# Shaping a minibinder against Mediator subunit 31

How should a small helical protein cover a surface rich in aromatic rings, yet interrupted by charged side chains? The rings call for close nonpolar contact, while the charges need partners or access to water. That was the problem posed by this site on Mediator of RNA polymerase II transcription subunit 31, from sordariomyceta.

Target sequence: MAAASSPQDIPMPDTQTPPAIPTSTSDSEEPKYGGFTRFEVELEFVQSLSSPLYLNHLASQKYLENPAFVAYLSYLQYWALPHYAKYLMYPGPTLKNLELLQQERFRADVLSPDVVGGLMEEGIRAAEAWRGS

Starting minibinder, 70 residues: MSEFDRFFARMVKLDRKQFRAYAKERGMSPAETERTFEEIMKRRRVAAEKLPELVIDAGGPENFDEYVRQ

Predicted starting complex, target first:
Amino acid sequence: MAAASSPQDIPMPDTQTPPAIPTSTSDSEEPKYGGFTRFEVELEFVQSLSSPLYLNHLASQKYLENPAFVAYLSYLQYWALPHYAKYLMYPGPTLKNLELLQQERFRADVLSPDVVGGLMEEGIRAAEAWRGS
Amino acid sequence: MSEFDRFFARMVKLDRKQFRAYAKERGMSPAETERTFEEIMKRRRVAAEKLPELVIDAGGPENFDEYVRQ
Repeated sequence: MAAASSPQDIPMPDTQTPPAIPTSTSDSEEPKYGGFTRFEVELEFVQSLSSPLYLNHLASQKYLENPAFVAYLSYLQYWALPHYAKYLMYPGPTLKNLELLQQERFRADVLSPDVVGGLMEEGIRAAEAWRGS
Repeated sequence: MSEFDRFFARMVKLDRKQFRAYAKERGMSPAETERTFEEIMKRRRVAAEKLPELVIDAGGPENFDEYVRQ
């Protein structure tokens, strides 16, 4: 056994990779995603979901109406598990938006600039209300 | 400059303000904050560029990239 019996599940970079991420990808030759591992880029994509502007961008590019992409968003809900959520800078907004994206109405709504603006204002008011209580 | 690049630059500008607040709460120096943010945005750009591959590798259809980009 290697002296680094680290918390990895498989011959992997040592982060807690979700069971749903295929280990059948090449596990060591080179990062597959522009110099980064799947974990690194998937983390950054999930974190971008906290941004209403990015949600609007995804909608404008027709990702949110694509059934395969919607299934991918459902797959990404594993970031709500404690082992993965600890890596999120903004777990509240990120996971909330990920959950809302499971709703067809929300996916349609984020195309609207008014809805996007409201989401940004809602975050500000929630922070102010919390601070005031 | 492409449409994506314009959008990404706008998002970066807004996200930097939020990240600076986050980093300040973590006691990060200004230099450390900017360097870390640039690394994050580098990964985020790649994540956006490789999004179709992420979908395919998670078990999505092999033609997903072609479908979305056309």

Every structure and outcome here came from computation, and none from measurement. Each variant made one substitution in the template, meaning the best design up to that point, and was compared with it.

## 1. V55I

Val55, in the binder's second helix, rested against target Phe69 and Tyr72. With V55I, predicted binding was about the same, and the template stayed. Isoleucine met the same rings in a shifted pose, suggesting that the extra carbon could be accommodated but offered little.

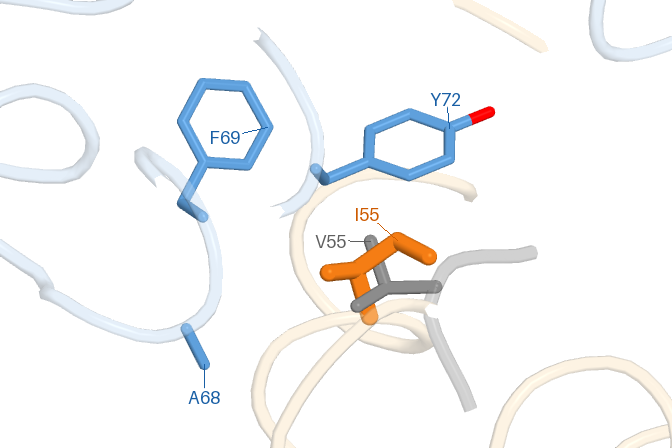
V55I, with the old side chain in gray, the new one in orange, and target Ala68, Phe69 and Tyr72 in blue. Each close-up shows one of several predicted models, with close polar atoms joined by dashes; the text goes by what most predictions agree on, which may be fewer bonds.

## 2. E53A

E53A shortened a second-helix glutamate that only grazed target Tyr33. The variant came out level in the prediction and was not kept. The pose moved, leaving alanine just within reach of target Tyr63. The carboxylate apparently contributed little in this template.

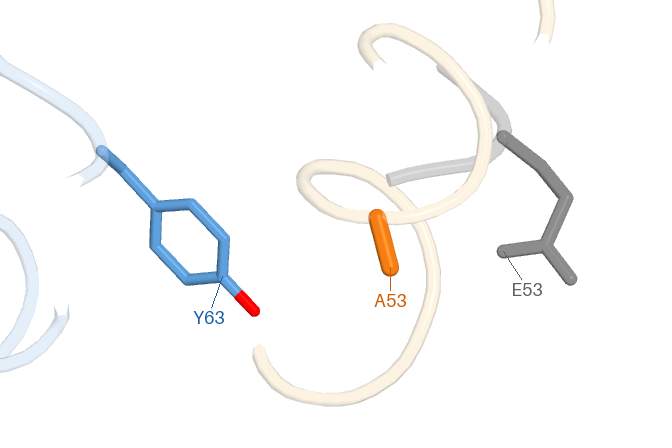
E53A near target Tyr63, with the old binder laid onto the new pose.

## 3. Y22H

In the binder's first helix, Tyr22 lay against target Met89 and Tyr90. Y22H made no clear difference to predicted binding, so tyrosine remained. Histidine kept both neighbors, and its smaller ring seemed an adequate stand-in.

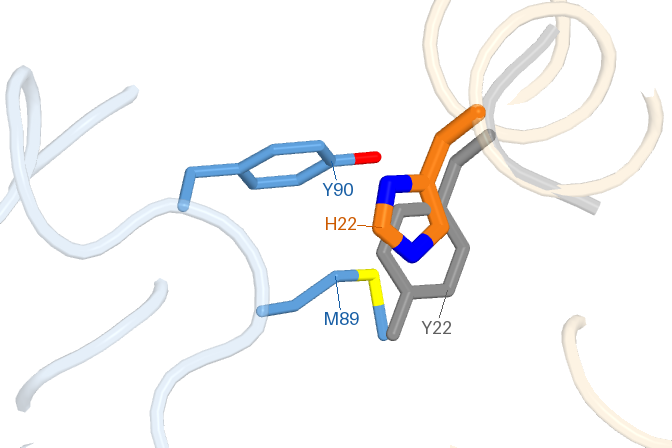
Y22H beside target Met89 and Tyr90.

## 4. Y22D

Y22D removed that ring from target Met89 and Tyr90 altogether. The prediction was again a tie, leaving the template unchanged. In a shifted pose, aspartate hydrogen-bonded to target Tyr90. A ring was apparently not essential here.

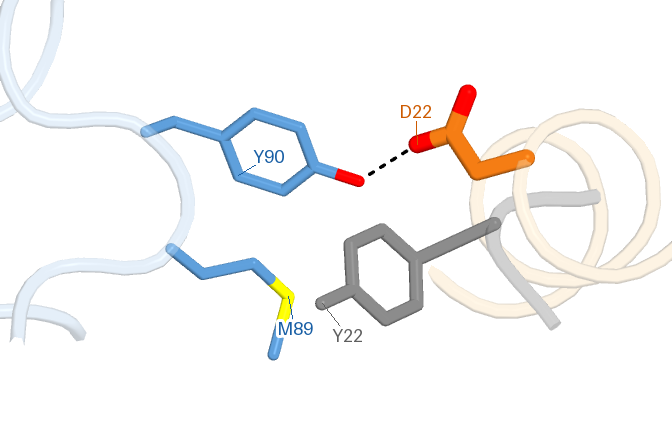
Y22D beside target Met89 and Tyr90.

## 5. V68L

Val68, in the binder's third helix, touched target Tyr63. V68L was expected to bind about as well as the template and was set aside. Leucine lay on a different patch, target Tyr33 and Arg38, while binder Tyr67 left target Asn66. This helix may have had alternative resting places of similar merit.

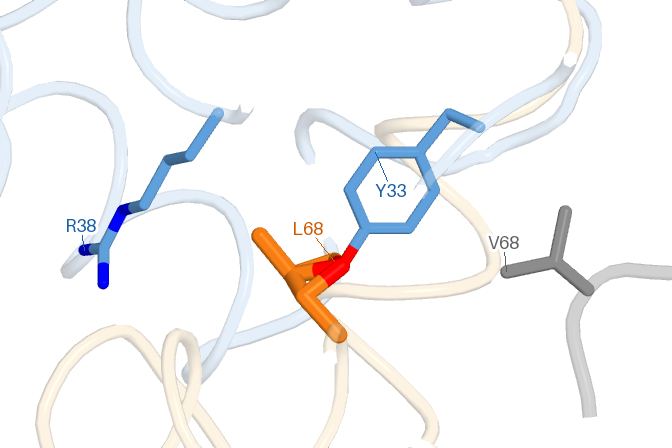
V68L with target Tyr33 and Arg38, the old binder superimposed on the new pose.

## 6. F7L

F7L replaced a first-helix ring that leaned on target Leu53, Tyr54 and His57. It was predicted to improve binding, and the variant became the template.

Leucine retained target Leu53 and His57 but let go of Tyr54. The pose shifted: binder Phe4 reached target His57 and binder Phe19 gained a backbone hydrogen bond with target Tyr90, although some second-helix contacts disappeared. A smaller side chain, still hydrophobic and comfortable in a helix, perhaps let the whole binder settle more favorably.

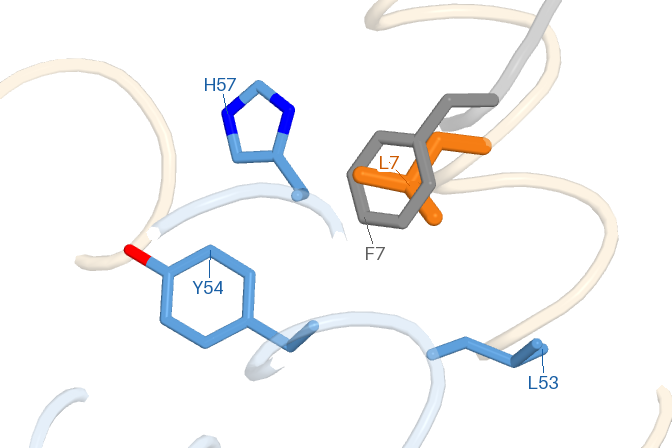
F7L among target Leu53, Tyr54 and His57.

## 7. F19L

F19L made the same exchange farther along the helix, where Phe19 contacted target Met89 and made that backbone bond with Tyr90. This variant came out behind in the prediction and was dropped. Leucine still reached target Met89, but the bond vanished, as did the contact between binder Tyr22 and target Tyr90. New hydrogen bonds elsewhere did not make up the difference. The ring may have helped position this stretch of helix.

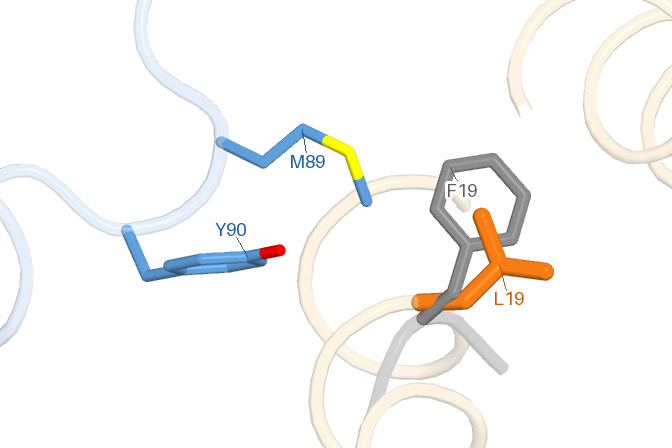
F19L next to target Met89 and Tyr90.

## 8. D65E

Asp65, in the binder's third helix, formed a salt bridge with target Arg38. D65E left predicted binding essentially unchanged, and aspartate was retained. The longer glutamate lost the bridge and merely brushed target Thr23, while binder Leu54 gained contact with target Tyr33. Either the bridge was worth little, as is common near solvent, or the new packing offset its loss.

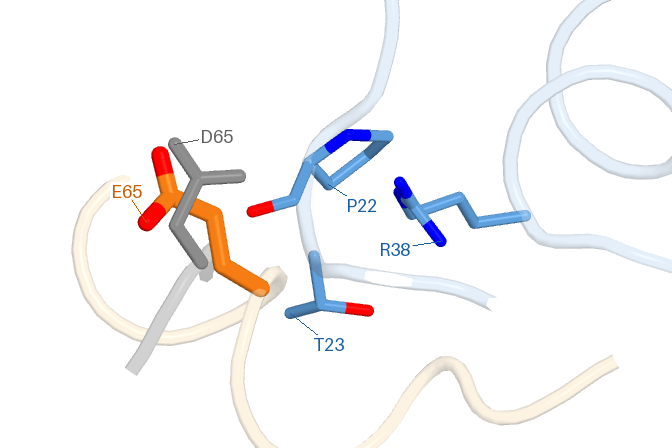
D65E with target Pro22, Thr23 and Arg38.

## 9. I56Y

I56Y put a phenol ring in place of a second-helix isoleucine nestled against target Tyr63 and Asn66. The result was expected to be a weaker binder, so the template stood. Tyrosine found no lasting partner, the pose shifted, and backbone hydrogen bonds with target Tyr54 and Tyr90 were lost. The ring was probably a poor fit for the space isoleucine had filled.

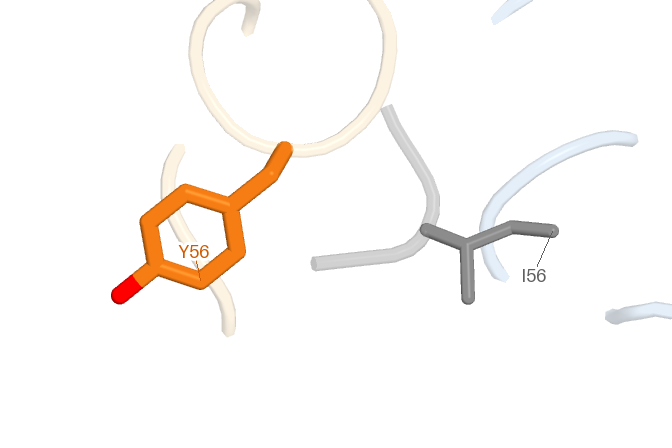
I56Y, with the old binder laid onto the new pose and no target residue near enough to draw.

## 10. L14I

Leu14, in the binder's first helix, made only glancing contact with target Leu53 and Met120. L14I came out ahead in the prediction and joined F7L in the template. Isoleucine touched the same residues just as lightly, and binder Phe4 parted from target His57. These contacts did not explain the gain.

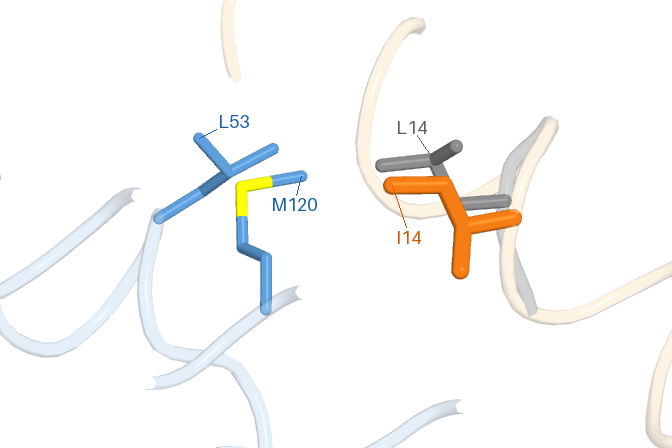
L14I near target Leu53 and Met120.

## 11. A47L

A47L enlarged a second-helix alanine tucked against target Val41, Glu44 and Phe45. The substitution was predicted to impair binding and was not carried forward. Leucine kept target Val41 and Glu44 but lost Phe45, while binder Arg43 and Arg44 lost their packing against target Glu40 and Glu44, respectively. A methyl group likely allowed a closer approach than the bulkier chain could.

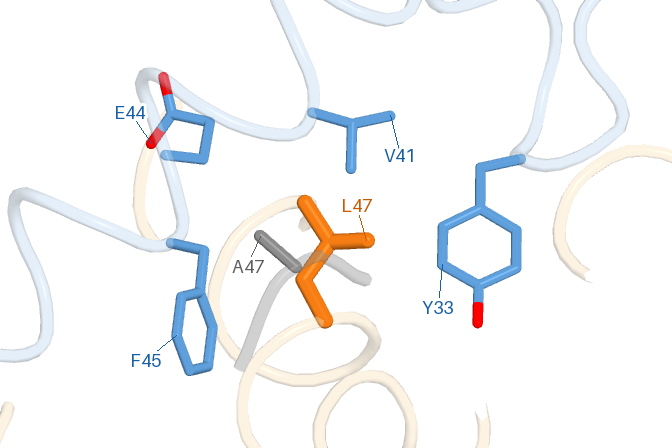
A47L among target Tyr33, Val41, Glu44 and Phe45.

## 12. E62Q

E62Q neutralized a binder loop glutamate that had no persistent contact with the target. In the prediction it came out behind, and glutamate stayed. Glutamine found no steady partner either, but the pose changed, and binder Leu51 separated from target Val41 and Tyr72. An indirect effect of charge was possible, though the local contacts gave no explanation.

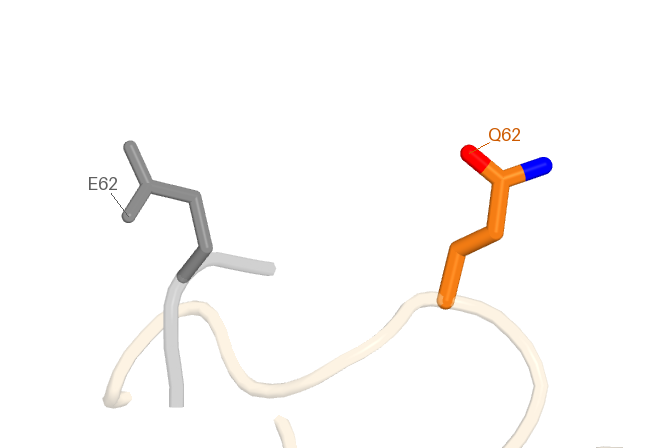
E62Q, with the old binder overlaid on the new pose and no target residue close enough to show.

## 13. L7P

L7P altered the binder leucine that now sat against target Leu53 and His57. A weaker binder was expected from this change, so leucine was kept. Proline held on to target His57 but lost Leu53. Lacking a backbone amide hydrogen, it may also have disturbed the first helix. Smaller size alone was evidently not what this position favored.

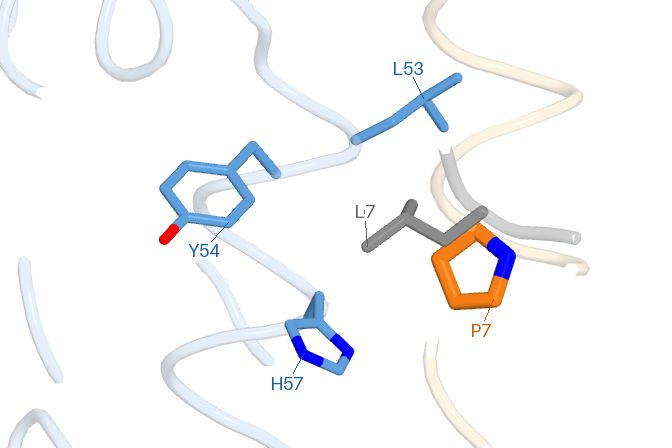
L7P beside target Leu53, Tyr54 and His57.

## 14. R10V

One turn along the binder helix, Arg10 also lay against target Leu53. R10V was predicted to impair binding and was discarded. Valine scarcely reached that leucine, and the pose shifted. Arginine's long aliphatic stem probably supplied packing that a short, branched side chain could not.

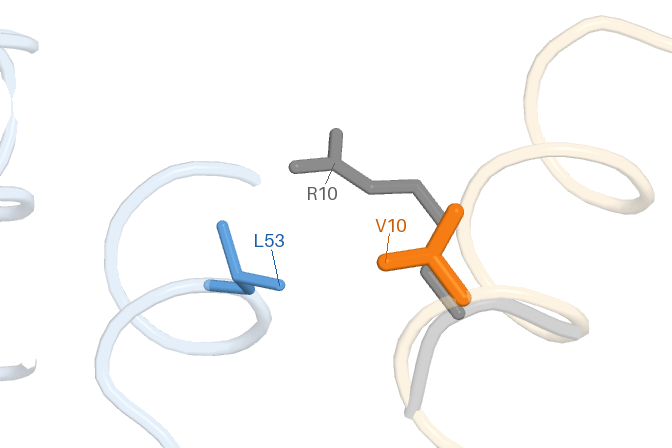
R10V next to target Leu53.

## 15. L51F

Leu51, in the binder's second helix, was surrounded by target Tyr33, Val41, Phe45 and Tyr72. L51F came out behind in the prediction, leaving leucine in place. Phenylalanine kept all those neighbors and added target Glu42, so lost contacts were not the explanation. The rigid ring might have crowded the pocket or sat unfavorably beside the carboxylate.

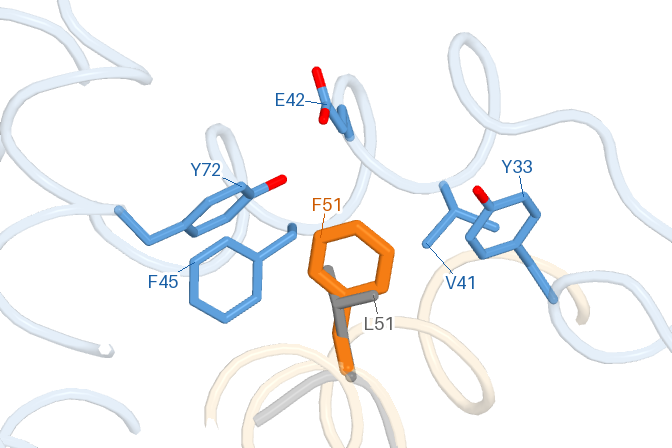
L51F amid target Tyr33, Val41, Glu42, Phe45 and Tyr72.

## 16. F64L

F64L replaced a third-helix ring that, in this template, rested on target Tyr33 and Arg38. The variant was expected to be a stronger binder and became the template. Leucine preserved both contacts, while binder Val55 gained target Phe69 and binder Pro61 formed a backbone hydrogen bond with target Arg38. Less bulk plausibly let the neighboring loop settle closer.

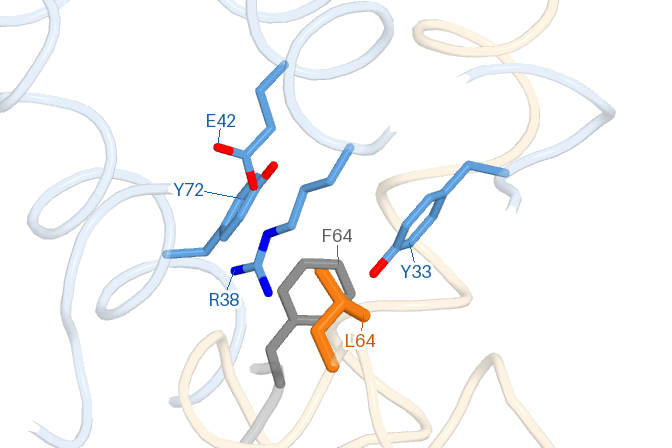
F64L with target Tyr33, Arg38, Glu42 and Tyr72.

## What the predictions favored

The best design carried F7L, L14I and F64L. It came out far ahead of the start in the prediction, with a confidently modelled interface.

Final sequence: MSEFDRLFARMVKIDRKQFRAYAKERGMSPAETERTFEEIMKRRRVAAEKLPELVIDAGGPENLDEYVRQ

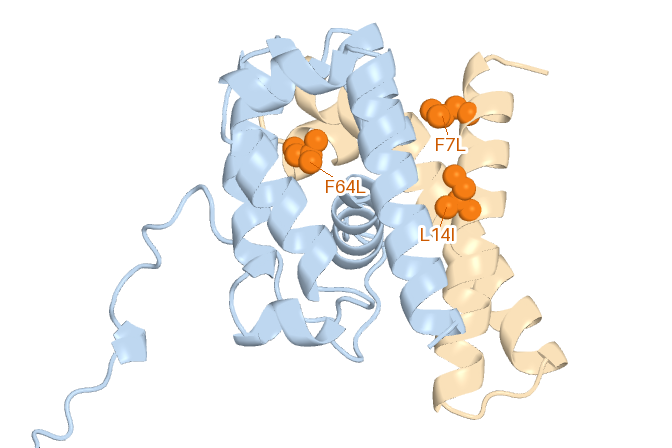
The final complex, with the target in pale blue, the binder in pale orange, and the side chains from F7L, L14I and F64L as orange spheres.

The binder's second helix carried the center of the modelled interface. There the predictions favored a small Ala47 against target Val41, Glu44 and Phe45, an aliphatic Leu51 among target Tyr33, Phe45 and Tyr72, and a compact Ile56 beside target Tyr63 and Phe69. Binder Arg43 and Arg44 paired with target Glu44, though neither was varied.

On the flanks, the predictions preferred leucine to phenylalanine at binder position 7, facing target Leu53 and His57, and at position 64, facing target Tyr33 and Arg38. They also favored the reach of binder Arg10 toward target Leu53, the ring of binder Phe19 by target Met89 and, for unclear reasons, binder Ile14 and Glu62. Binder positions 22, 53, 55, 65 and 68 tolerated the substitutions tried.

The changes to avoid, by these predictions, were added bulk at binder positions 47, 51 and 56, proline at 7, a short branched chain at 10, and loss of the ring at 19. For all its own aromatic rings, this target was mostly predicted to prefer aliphatic side chains sized to fit between them.